# Binder design against a Chloroflexota COQ10 START domain protein

The target is the coenzyme Q-binding protein COQ10 START domain-containing protein from Chloroflexota.

Target sequence: MIKISATYHHNFTFPADLDACFAYYSRLSQTLSFLPHISIVKSYREDQFRVLYSTTELGIYRVNIYCDLQLNADSAEYRLVIQPLENGTSPTKTSFGLYSLTGQGYYSSESILSRDGDQTTIDFRLQLHSSLPVPLALRLMPENVISKIANEITHWRMREIADGFMRRSIQAFTSMGF

Starting minibinder: RRLTADERRRYTADLEAMAREILDANADGDDDASAAKKEAAEIVLRVLENDDDDDPLNAEDYYWLYIFLRIFKFL

Nothing here was measured: structures and binding effects alike are computational predictions.

## The contact faces of helices 2 and 3

If the binder carried E39D/R46Y, would it beat the starting design, our first incumbent? Probably not; it is predicted to fall far short. In the binder's helix 2, E39 forms a salt bridge with target R157 and rests against W156, while R46 lies against target E152. The mutant has no reliable modelled pose, so neither the shorter acid nor the aromatic ring can be blamed alone.

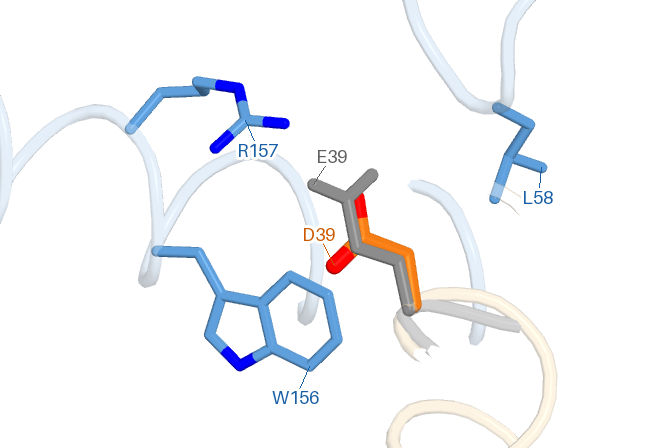
E39D near target L58, W156 and R157, with the old side chain gray, the new one orange and target residues blue. Here and below, any dashes link polar atoms that lie close in one sampled model; only those that persist from model to model count as bonds in the text.

Suppose I43W/D61L/F72L were present. Would binding weaken? Yes, it is predicted to weaken greatly. Binder I43 nestles against target I149 and I153; in helix 3, D61 hydrogen-bonds to target N144 and F72 touches target L58. Tryptophan adds bulk and leucine cannot supply that hydrogen bond, but the mutant's placement is too uncertain to show what matters.

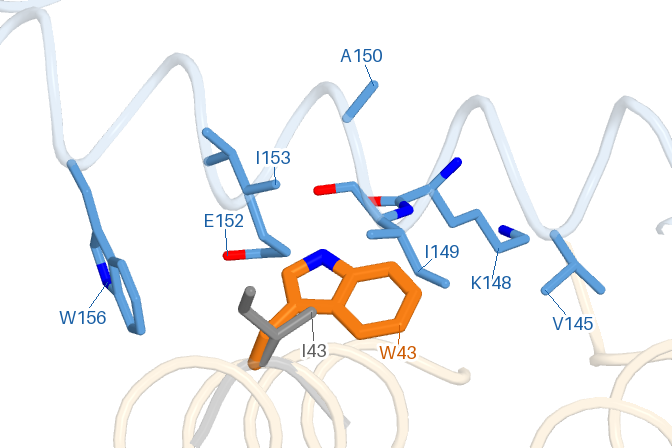
I43W laid onto the earlier pose, with target I149, E152, I153 and W156.

Does E60K/D61F make the binder less effective? Yes, much less, by prediction. Binder position 60 loses its contact with target P142. F61 lies against target N144, V145 and K148 but gives up the hydrogen bond to N144, which may be part of the cost.

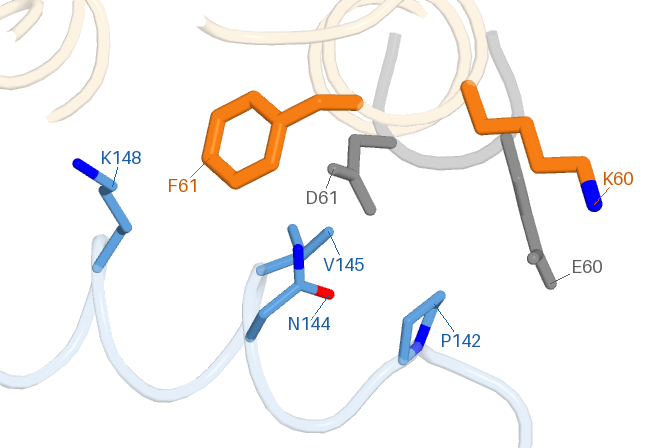
E60K/D61F beside target P142, N144, V145 and K148.

## Helix 2 opposite target E152

Would an R46P mutant outdo the incumbent? Probably not; computed binding is weaker. Proline still touches target E152, but binder N50 loses its hydrogen bond to that residue. Lacking a backbone NH, proline may disturb the helix.

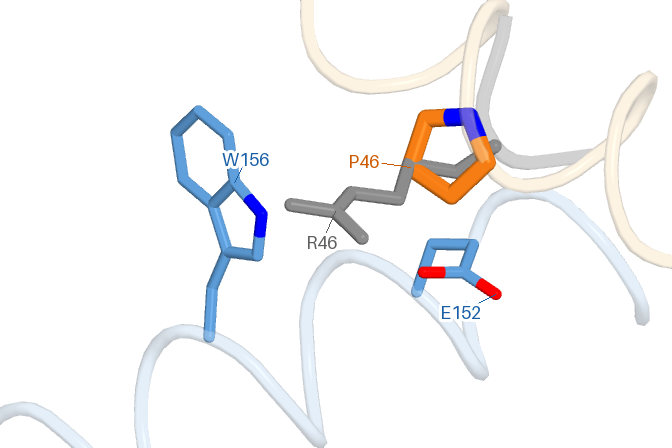
R46P beside target E152 and W156.

With R46L, would this become a poorer binder? Yes, it is expected to. Leucine suits a helix and keeps the contact with target E152, and binder E39 and I43 even gain contacts with target L58. The contacts do not explain the decline.

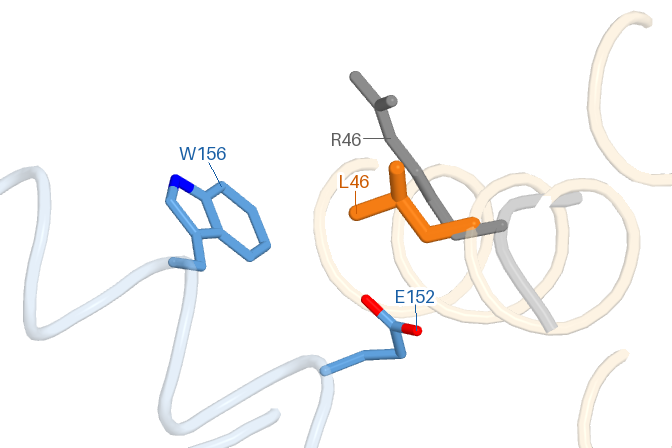
R46L beside target E152 and W156.

## Helix 3 and the loop before it

Does E60K alone reduce binding? No; it is predicted to be about as effective, and the incumbent stays. Lysine touches target P142 as glutamate did, so charge seems to matter little here. This points to D61F, alone or in combination, as the problem in the earlier pair.

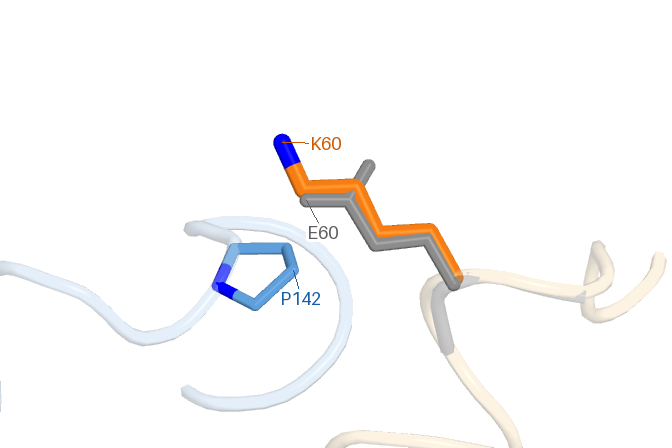
E60K next to target P142.

If D55N were built, would it beat the incumbent? Most likely, yes: predicted binding improves, and the mutation is carried forward. In the binder's loop, D55 trades a salt bridge with target K148 for N55's hydrogen bond to N144 and a backbone hydrogen bond to K148. Binder I43 also reaches target L58, and V47 reaches I149. A neutral amide can both donate and accept hydrogen bonds, which may suit this spot better than a charge.

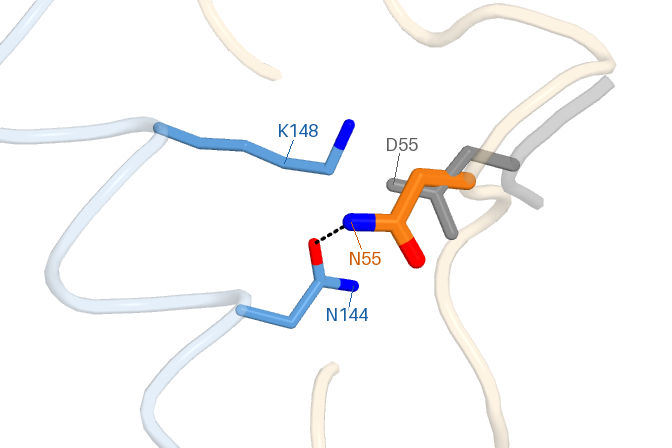
D55N with target N144 and K148.

## From the target's L58 loop to its helix

Suppose E39K/D52F/D61Q were added. Would binding suffer? Yes, heavily, according to the prediction. Binder K39 lies against target L58 and W156 but replaces the salt bridge to R157 with a like charge. Q61 keeps target V145 and loses the hydrogen bond to N144, while F52 finds no lasting partner where aspartate grazed K148. Binder N55 also loses its backbone bond to K148, so several losses could contribute.

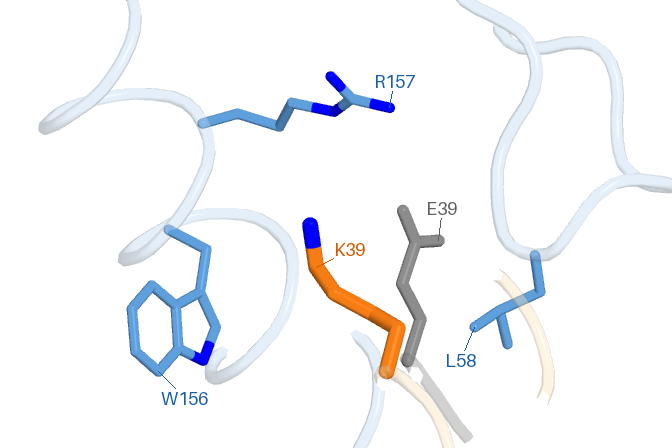
E39K near target L58, W156 and R157.

Does E39Q/R46A make the binder less effective? No, it is predicted to be more effective, and becomes the incumbent. Binder E39 paired with target R157 but sat close to the negative E57. Q39 instead hydrogen-bonds to target E57 and the backbone of L58. A46 still touches target E152, without the salt bridge that arginine makes in the D55N design. Relieving repulsion at position 39 plausibly outweighs the lost bridges, though neither mutation is tested alone.

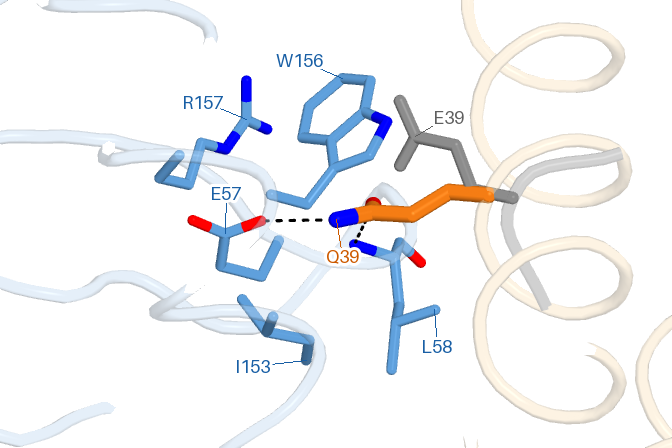
E39Q among target E57, L58, W156 and R157.

Would D61E/F68L/F72Y outperform the incumbent? Most likely, yes; computed binding is stronger, and all three are kept. The longer binder E61 retains the hydrogen bond to target N144 and the contact with V145 while also reaching P142. Y72 stays against target L58 and adds a hydrogen bond to its backbone, something phenylalanine's ring cannot offer. L68 only grazes target I149, where F68 touched both L58 and I149. The credit belongs to the set.

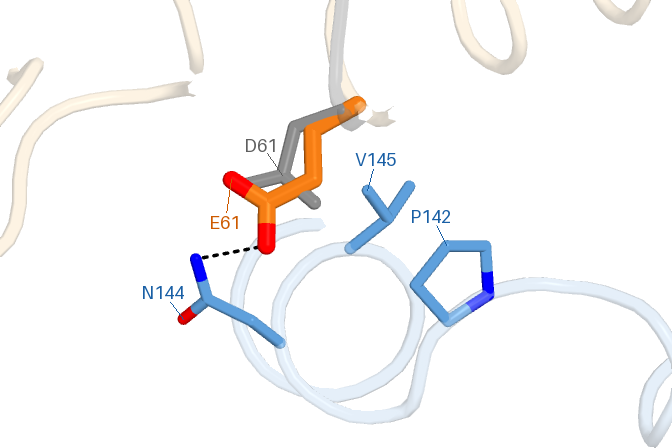
D61E with target P142, N144 and V145.

With Q39Y/N50K/E60S, would this be a poorer binder? Yes, a far poorer one in the prediction. Binder Y39 still hydrogen-bonds to target E57 but no longer to the backbone of L58. K50 swaps a hydrogen bond to target E152 for a salt bridge, and S60 leaves P142. Binder A36 also loses target L58, and E42 its hydrogen bond to W156. The new charge pair apparently cannot compensate.

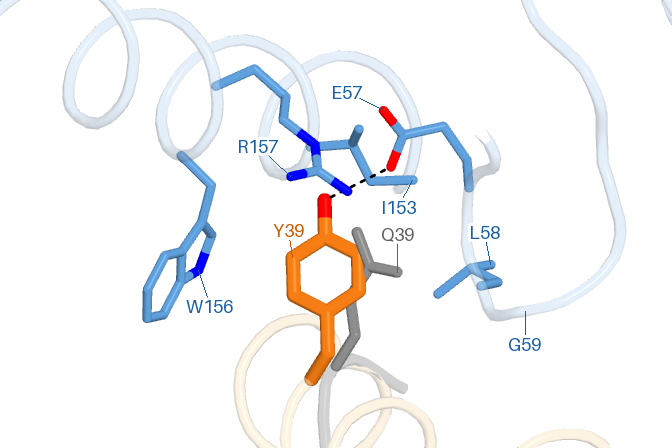
Q39Y among target E57, L58, W156 and R157.

Does A46T/E60D/E61D lessen binding? Yes, the predicted drop is large. Binder T46 still touches target E152, but the shorter acids pull back from P142: D60 only brushes it, and D61 keeps just N144 and V145. Binder I43 also loses target E152 and W156. Reduced reach may contribute, as may threonine's branched side chain, which helices accommodate less readily than alanine.

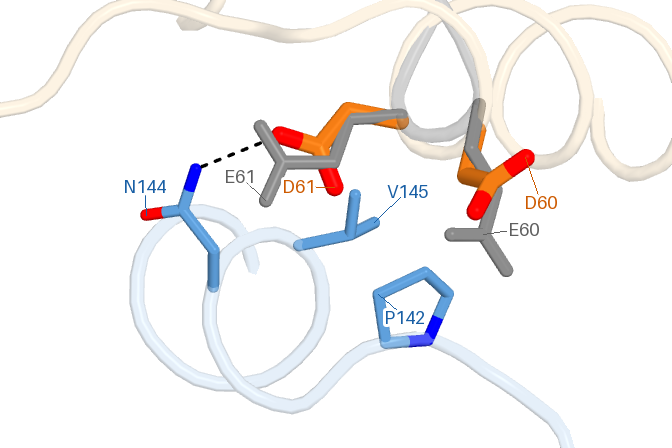
E60D/E61D beside target P142, N144 and V145.

## Helix 2 opposite target I149 and I153

If I43Q were made, would it beat the incumbent? Probably not; it is predicted to fall far behind. Binder I43 sits against target I149, E152, I153 and W156. Glutamine lets go of I149 and E152 and takes over Q39's hydrogen bonds to target E57 and the L58 backbone, and the binder shifts position. A polar group seems a poor match for this largely hydrophobic patch.

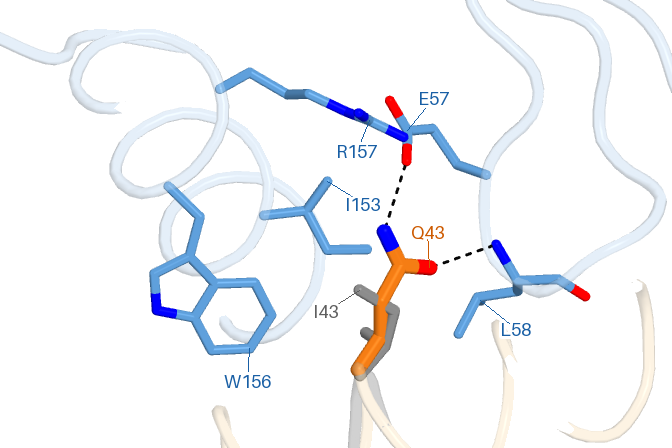
I43Q with target E57, L58, I153 and W156, the old binder laid onto the new pose.

Suppose it were I43Y instead. Would binding weaken? Yes, modelled binding is weaker, though by less than with glutamine. Tyrosine gains target L58 but loses I149. Binder A36 and Q39 both lose their packing against L58, and Q39 its hydrogen bond to target E57. The ring may crowd its neighbours where compact isoleucine fits.

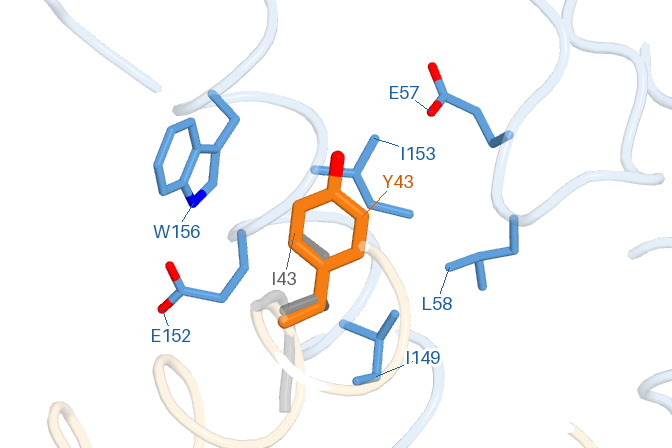
I43Y among target L58, I149, E152, I153 and W156.

## The ends of the interface

Does A36I/N55H/Y72F make the binder less effective? Yes, far less, as computed. Binder I36 adds target G59 to its contact with L58. H55 makes backbone hydrogen bonds to target N144 and K148 but lacks asparagine's side-chain bond, and F72 gives up the bond to the L58 backbone. Binder I43 also slips off target E152 and W156. Lost polar anchors may matter, but the mutations cannot be separated.

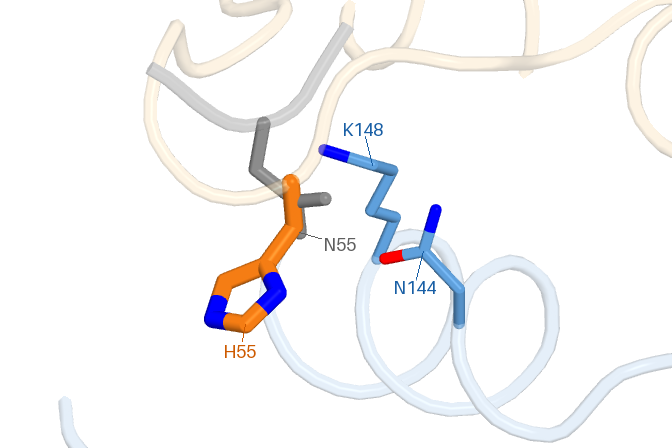
N55H with target N144 and K148.

## What this target wants

The best design carries E39Q/R46A/D55N/D61E/F68L/F72Y. It is predicted to bind far better than the start, with a confidently modelled interface.

Final sequence: RRLTADERRRYTADLEAMAREILDANADGDDDASAAKKQAAEIVLAVLENDDDDNPLNAEEYYWLYILLRIYKFL

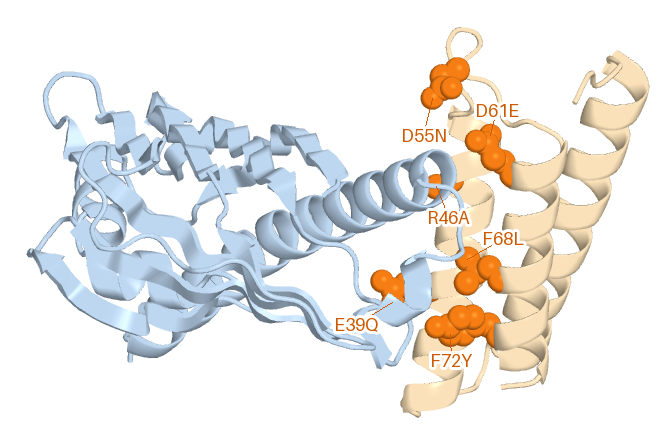
The final complex, target pale blue and binder pale orange, with side chains that differ from the start as orange spheres.

The predictions favor a compact hydrophobic side chain at binder position 43, with isoleucine against target I149, I153 and W156. Binder V47, W64 and L65, never varied, extend the packing along the target's helix and its L140–P142 loop.

Around that core, they favor well-placed hydrogen bonds: binder Q39 to target E57 and the L58 backbone, Y72 to that same backbone, N55 to N144 and K148, and E61 to N144. Of these, only N55 is tested alone. Binder position 46 does well with alanine alongside Q39, and position 60 tolerates glutamate or lysine against target P142.

The predictions argue against glutamine or aromatic rings at binder position 43, and proline or leucine at 46. Less certainly, since the evidence comes from combined mutations, they discourage shortening position 60 or removing position 61's hydrogen bond to target N144.